# Substitutions in a minibinder against a bacterial NYN domain-containing protein

Target: MTKPNNYAFIDSQNLNLAIRDQGWTLDYNRFRRYLSDKYHVNKAFLFLGFLPTNQNMYTALQQAGFILIFKPTLTVQGKTKGNVDAELVLHTMIEYPNYDKAVIVSCDGDFYCLVKYLAKQHKLEKLIIPDQNRYSSLLREFLSNAVFMNGLKNKLAYK

Starting binder: MEMSEEEFEKYKEELAERLKHLMKKKGIPPEIIESIIKLIRRIKSVEELEKIIKELQEFIEKIKN

Predicted structure:
Amino acid sequence: MTKPNNYAFIDSQNLNLAIRDQGWTLDYNRFRRYLSDKYHVNKAFLFLGFLPTNQNMYTALQQAGFILIFKPTLTVQGKTKGNVDAELVLHTMIEYPNYDKAVIVSCDGDFYCLVKYLAKQHKLEKLIIPDQNRYSSLLREFLSNAVFMNGLKNKLAYK
Amino acid sequence: MEMSEEEFEKYKEELAERLKHLMKKKGIPPEIIESIIKLIRRIKSVEELEKIIKELQEFIEKIKN
Repeated sequence: MTKPNNYAFIDSQNLNLAIRDQGWTLDYNRFRRYLSDKYHVNKAFLFLGFLPTNQNMYTALQQAGFILIFKPTLTVQGKTKGNVDAELVLHTMIEYPNYDKAVIVSCDGDFYCLVKYLAKQHKLEKLIIPDQNRYSSLLREFLSNAVFMNGLKNKLAYK
Repeated sequence: MEMSEEEFEKYKEELAERLKHLMKKKGIPPEIIESIIKLIRRIKSVEELEKIIKELQEFIEKIKN
């Protein structure tokens, strides 16, 4: 009846490293449109660390239609376990009442419990795995509802 | 400031334990709870803490168990 209202939660460093290791450059404007067209994503959250020298990149990502969630400041101890995954997990749960289903973008097995919970709650639209050759074996459970970005190069790369 | 650093940390810990209990009661998996609690413990300002707590309470209220 009405179109789905889905949100995407994207592990930016995992995505960037995976695509770079495959030898191509992701066009974030194309990726944002792909998420909207294929999975009805109305809000796409990128989780990344803040570096002041990257301002032009952050502006371009915002202009492409991504909502940037920056890592908080470093802890006093200097050891912070799972900071990137904690931010993604937190915001996926905070926004839970606001979306129909989530698209999760990562190869990282630290998100296994999140993905499993969303699937059990019927709130997982898709798991997008950036690299079919370098993803956690924990994520194999979800392959029937996953897509690999390796096969999307022609659609999502800069021309 | 109204609250010392020591008082703030005690306040955070009490809130963290109450949120952990509420999330567990709602059937949220322990690994997800632990990730959220770790993030709460990193918060350094009362304003940020109150914002996150409010958002979490709204999320918890809307979970159907």

All structures and outcomes here are computed predictions, with no experimental check.

## I28V

Q: Does I28V give better predicted affinity than the working design, the best binder so far and initially the starting sequence?

A: No, poorer, and it is dropped. The binder's loop residue I28 only grazes target Y117. With the shorter valine, the model cannot place the binder reliably, a change that so light a contact does little to explain.

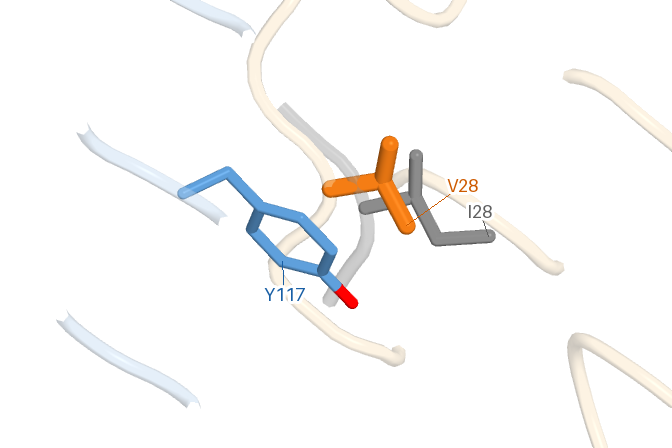
I28V near target Y117, with the old side chain gray, the new one orange and target residues blue, as in all close-ups. Dashes in these pictures mark polar contacts in a single prediction; the text counts only contacts that most of the models share.

## E55Q

Q: How does E55Q affect recognition of the target?

A: Predicted recognition improves, and this variant becomes the working design. In the binder's helix 3, glutamate and glutamine both rest against target I94. The contact is unchanged, but a neutral amide may be easier than a charge to accommodate beside this hydrophobic residue.

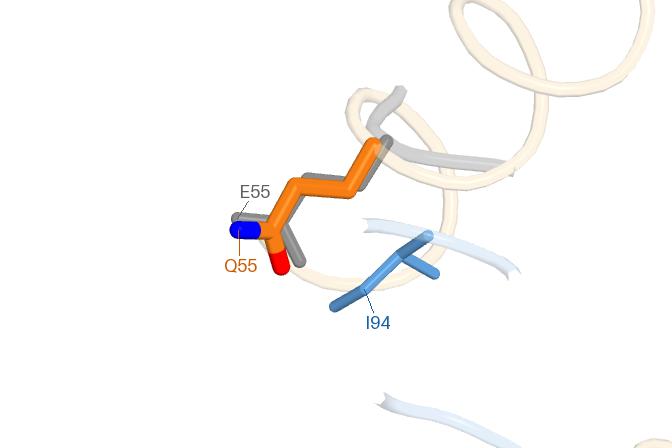
E55Q beside target I94.

## I63N

Q: Does I63N make the binder less effective?

A: Yes, predicted binding is much weaker. I63, in the binder's terminal loop, lies against target Y96. Polar asparagine probably covers that ring poorly, and the binder's placement becomes uncertain. I63 stays.

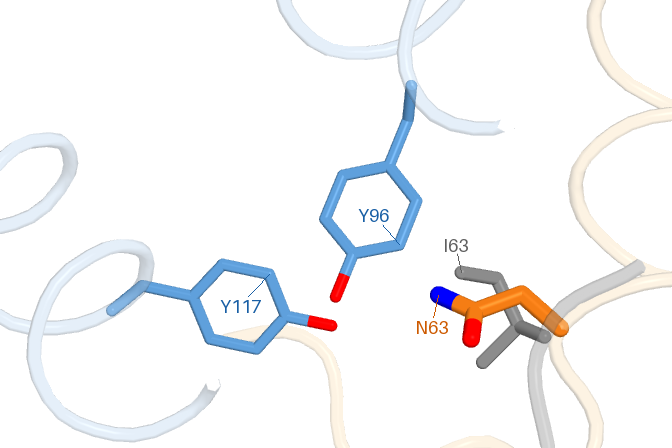
I63N with target Y96 and Y117.

## K38E

Q: Does K38E raise, lower or preserve binding?

A: It roughly preserves predicted binding, and K38 stays. Neither side chain at this helix 2 position of the binder keeps a steady hold on the target, which may be why reversing the charge matters so little.

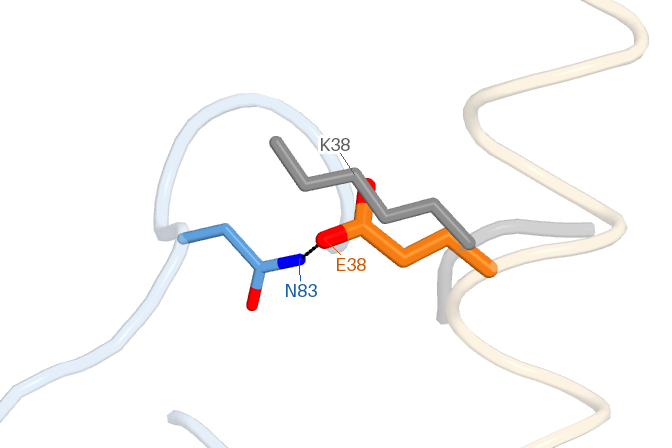
K38E near target N83.

## I63Y

Q: Imagine the working design with only I63Y changed. How would its affinity compare?

A: Predicted affinity is far lower, so the variant is discarded. Tyrosine might seem a natural partner for target Y96, but it yields no dependable binding arrangement. Together with asparagine, this suggests that binder position 63 suits a nonpolar side chain of moderate size.

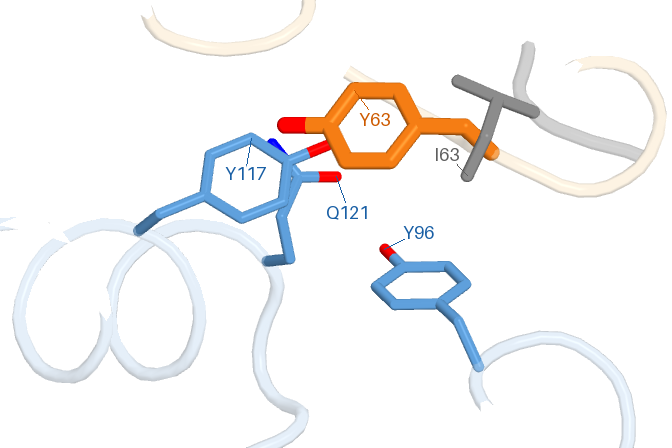
I63Y laid onto the earlier design's pose, with target Y96, Y117 and Q121.

## I32S

Q: Does I32S give better affinity than the working design?

A: No, predicted affinity is much poorer. From helix 2, the binder's I32 nestles against target M93, L114 and Y117. Small, polar serine would leave this hydrophobic patch largely uncovered, and the model finds no convincing placement. I32 stays.

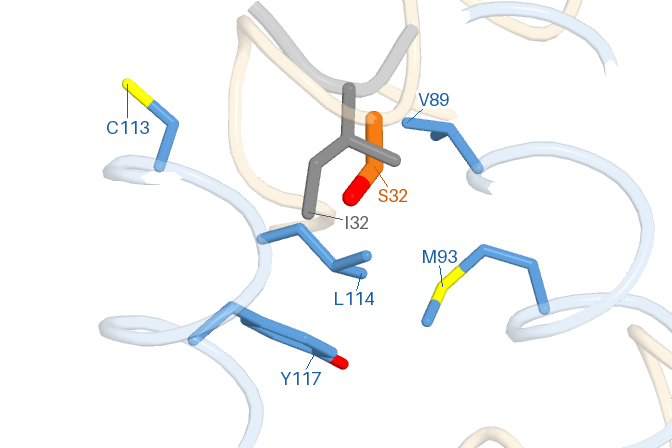
I32S laid onto the earlier design's pose, with target V89, M93, C113, L114 and Y117.

## I28M

Q: What does I28M do to target recognition?

A: Predicted recognition suffers, and I28 stays. Methionine, like valine, leaves the binding arrangement in doubt. Since the binder's I28 only brushes target Y117, its particular shape may matter more for supporting its own loop.

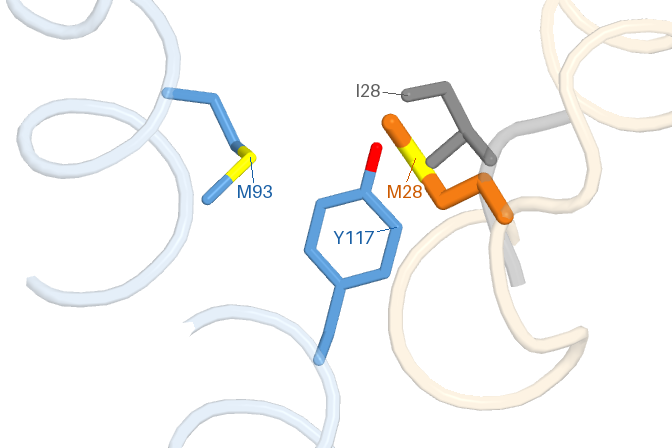
I28M with target M93 and Y117.

## F59Y

Q: Does F59Y render the binder less effective?

A: Yes, far less effective in the prediction, and it is rejected. The binder's F59, in helix 3, leans on target M93 and Y96. Tyrosine adds only a hydroxyl, yet the pose becomes unreliable, perhaps because there is no room to extend the ring.

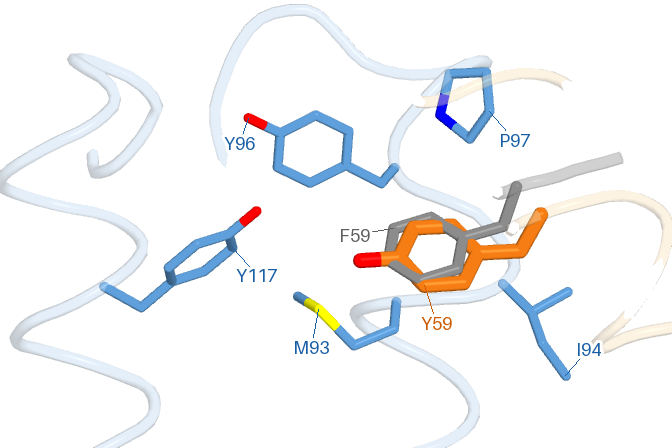
F59Y with target M93, I94, Y96, P97 and Y117.

## F59W

Q: Is binding raised, lowered or preserved by F59W?

A: Predicted binding is sharply lowered, and F59 stays. Tryptophan also leaves the binder without a trustworthy placement. Both larger rings may crowd the space beside target M93 and Y96.

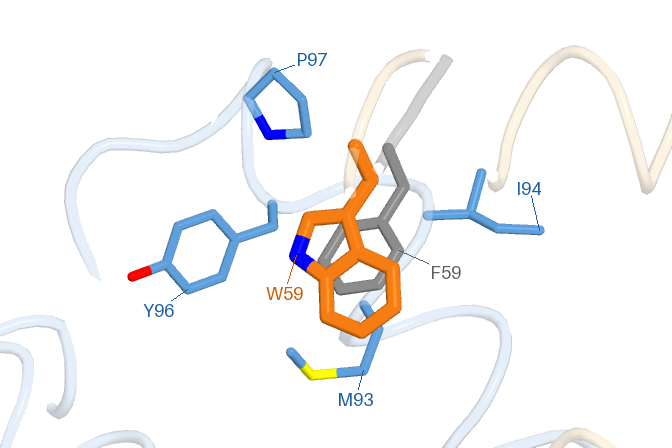
F59W with target M93, I94, Y96 and P97.

## I32F

Q: Suppose a variant differs from the working design only by I32F. How does its affinity compare?

A: Predicted affinity is much lower, and I32 stays. Phenylalanine keeps the binder's side chain hydrophobic, but the pose is again uncertain. Given the serine result, the patch at target M93, L114 and Y117 seems to need the right shape as well as nonpolar character.

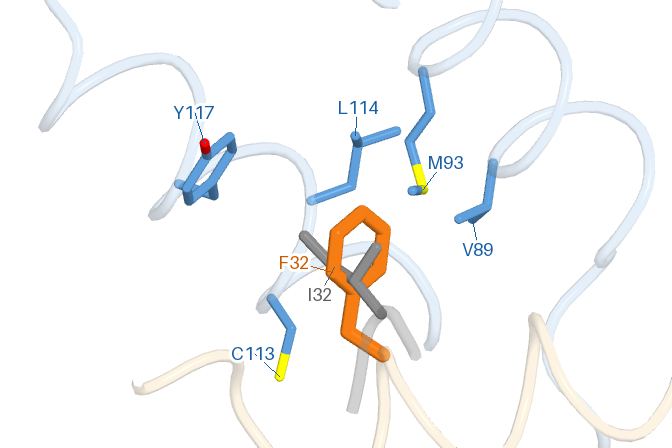
I32F with target V89, M93, C113, L114 and Y117.

## Q55L

Q: Does Q55L improve on the working design's affinity?

A: No, predicted affinity is far poorer, and Q55 stays. The binder's glutamine touches target I94, while leucine gives no reliable arrangement. The contacts do not explain this, though the three residues tried suggest a preference for a polar but uncharged side chain.

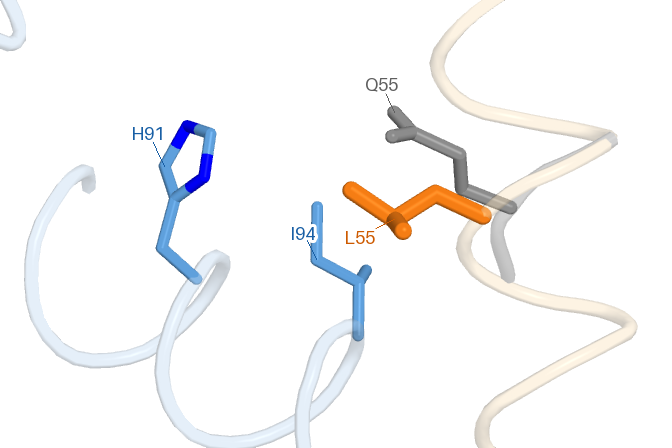
Q55L laid onto the earlier design's pose, with target H91 and I94.

## L39A

Q: How is recognition of the target affected by L39A?

A: Predicted recognition improves greatly, making this the working design. In the binder's helix 2, alanine still meets target A86, E87 and L90, as leucine does. In addition, binder K38 now reaches target A86, and binder R42 lies against target N83 and hydrogen-bonds to its backbone. Trimming the side chain probably lets the helix settle closer.

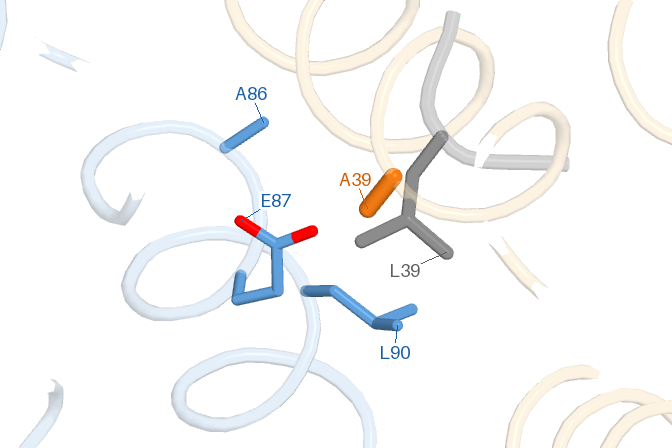
L39A with target A86, E87 and L90.

## K38Q

Q: Does K38Q make the binder less effective?

A: No, it is predicted to be about equally effective, so K38 stays. The binder's lysine now rests on target A86, whereas glutamine only skims A86 and N83. Binder R42 also ceases to sit near the like-charged target K71. These small changes may offset each other.

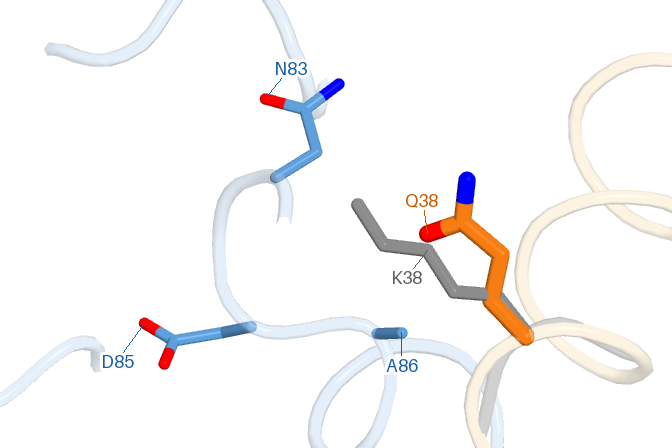
K38Q with target N83, D85 and A86.

## F59S

Q: Does F59S raise, lower or preserve binding?

A: It raises predicted binding and joins the working design. In place of the ring against target M93 and Y96, serine hydrogen-bonds to the backbone of target M93 and I94 and touches I94 and P97. Binder I52 gains target I94, and binder L56 gains M93, while binder I32 loses M93. A small polar residue apparently lets helix 3 draw in, consistent with the suspected crowding by larger rings.

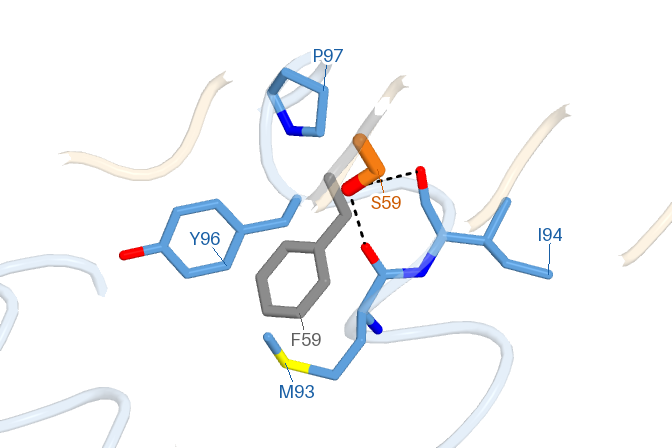
F59S with target M93, I94, Y96 and P97.

## I52F

Q: If I52F is the only change to the working design, how does affinity compare?

A: Predicted affinity is far lower, and I52 stays. This helix 3 residue of the binder sits against target L90 and I94. With phenylalanine, the binder adopts a different pose, and the ring meets target G82, N83 and A86. It is probably too bulky for the original site.

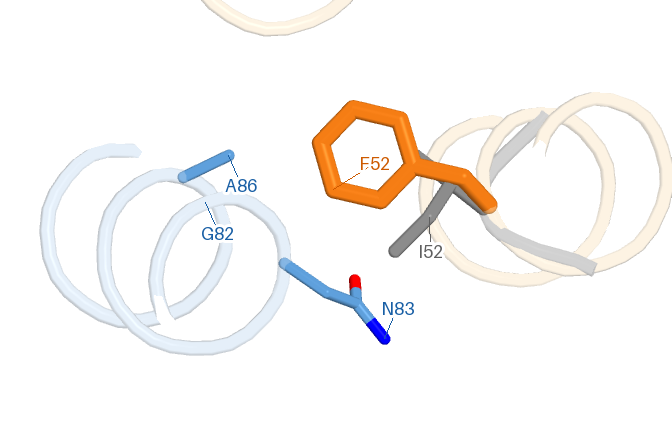
I52F with target G82, N83 and A86, the old binder laid onto the new pose.

## S59T

Q: Does S59T give better affinity than the working design?

A: No, predicted affinity is poorer, and S59 stays. Threonine keeps the hydrogen bond to the target's I94 backbone and the contacts with I94 and P97, but loses the bond to M93. Binder L56 also loses M93, while binder I32 regains it. Even an extra methyl group seems to hinder the close fit.

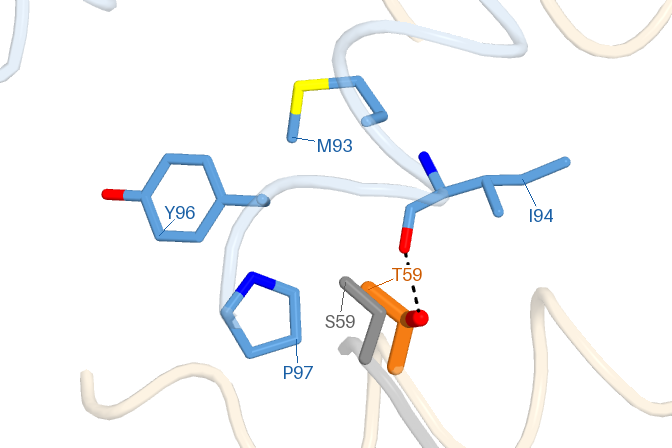
S59T with target M93, I94, Y96 and P97.

## What this target wants from a binder

The best design carries E55Q, L39A and F59S. Its interface is modelled with confidence, and its predicted binding is far better than the starting binder's.

Final binder: MEMSEEEFEKYKEELAERLKHLMKKKGIPPEIIESIIKAIRRIKSVEELEKIIKQLQESIEKIKN

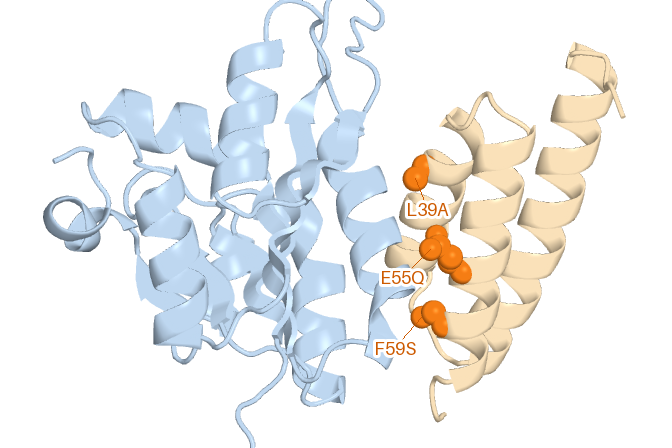
The final complex, with the target pale blue, the binder pale orange and side chains that differ from the start as orange spheres.

The predictions favor medium-sized aliphatic side chains over the target's hydrophobic surface: binder I32 against C113, L114 and Y117, I52 against L90 and I94, and I63 against Y96. Binder I36 and L56 also cover target L90 and M93, although neither is varied here.

They favor small residues where the helices appear to approach closely. Alanine at binder position 39 faces target A86, E87 and L90, with binder R42 nearby bonding to the N83 backbone and forming a salt bridge with E87. Serine at binder position 59 bonds to the backbone of target M93 and I94.

Elsewhere on the binder, isoleucine is preferred at 28 and glutamine at 55, though neither is among the final design's main contacts, while 38 tolerates the polar substitutions tried. The predictions argue against aromatic rings at 32, 52, 59 and 63, small polar residues at 32 and 63, leucine at 55, and even the modest extra bulk of threonine at 59.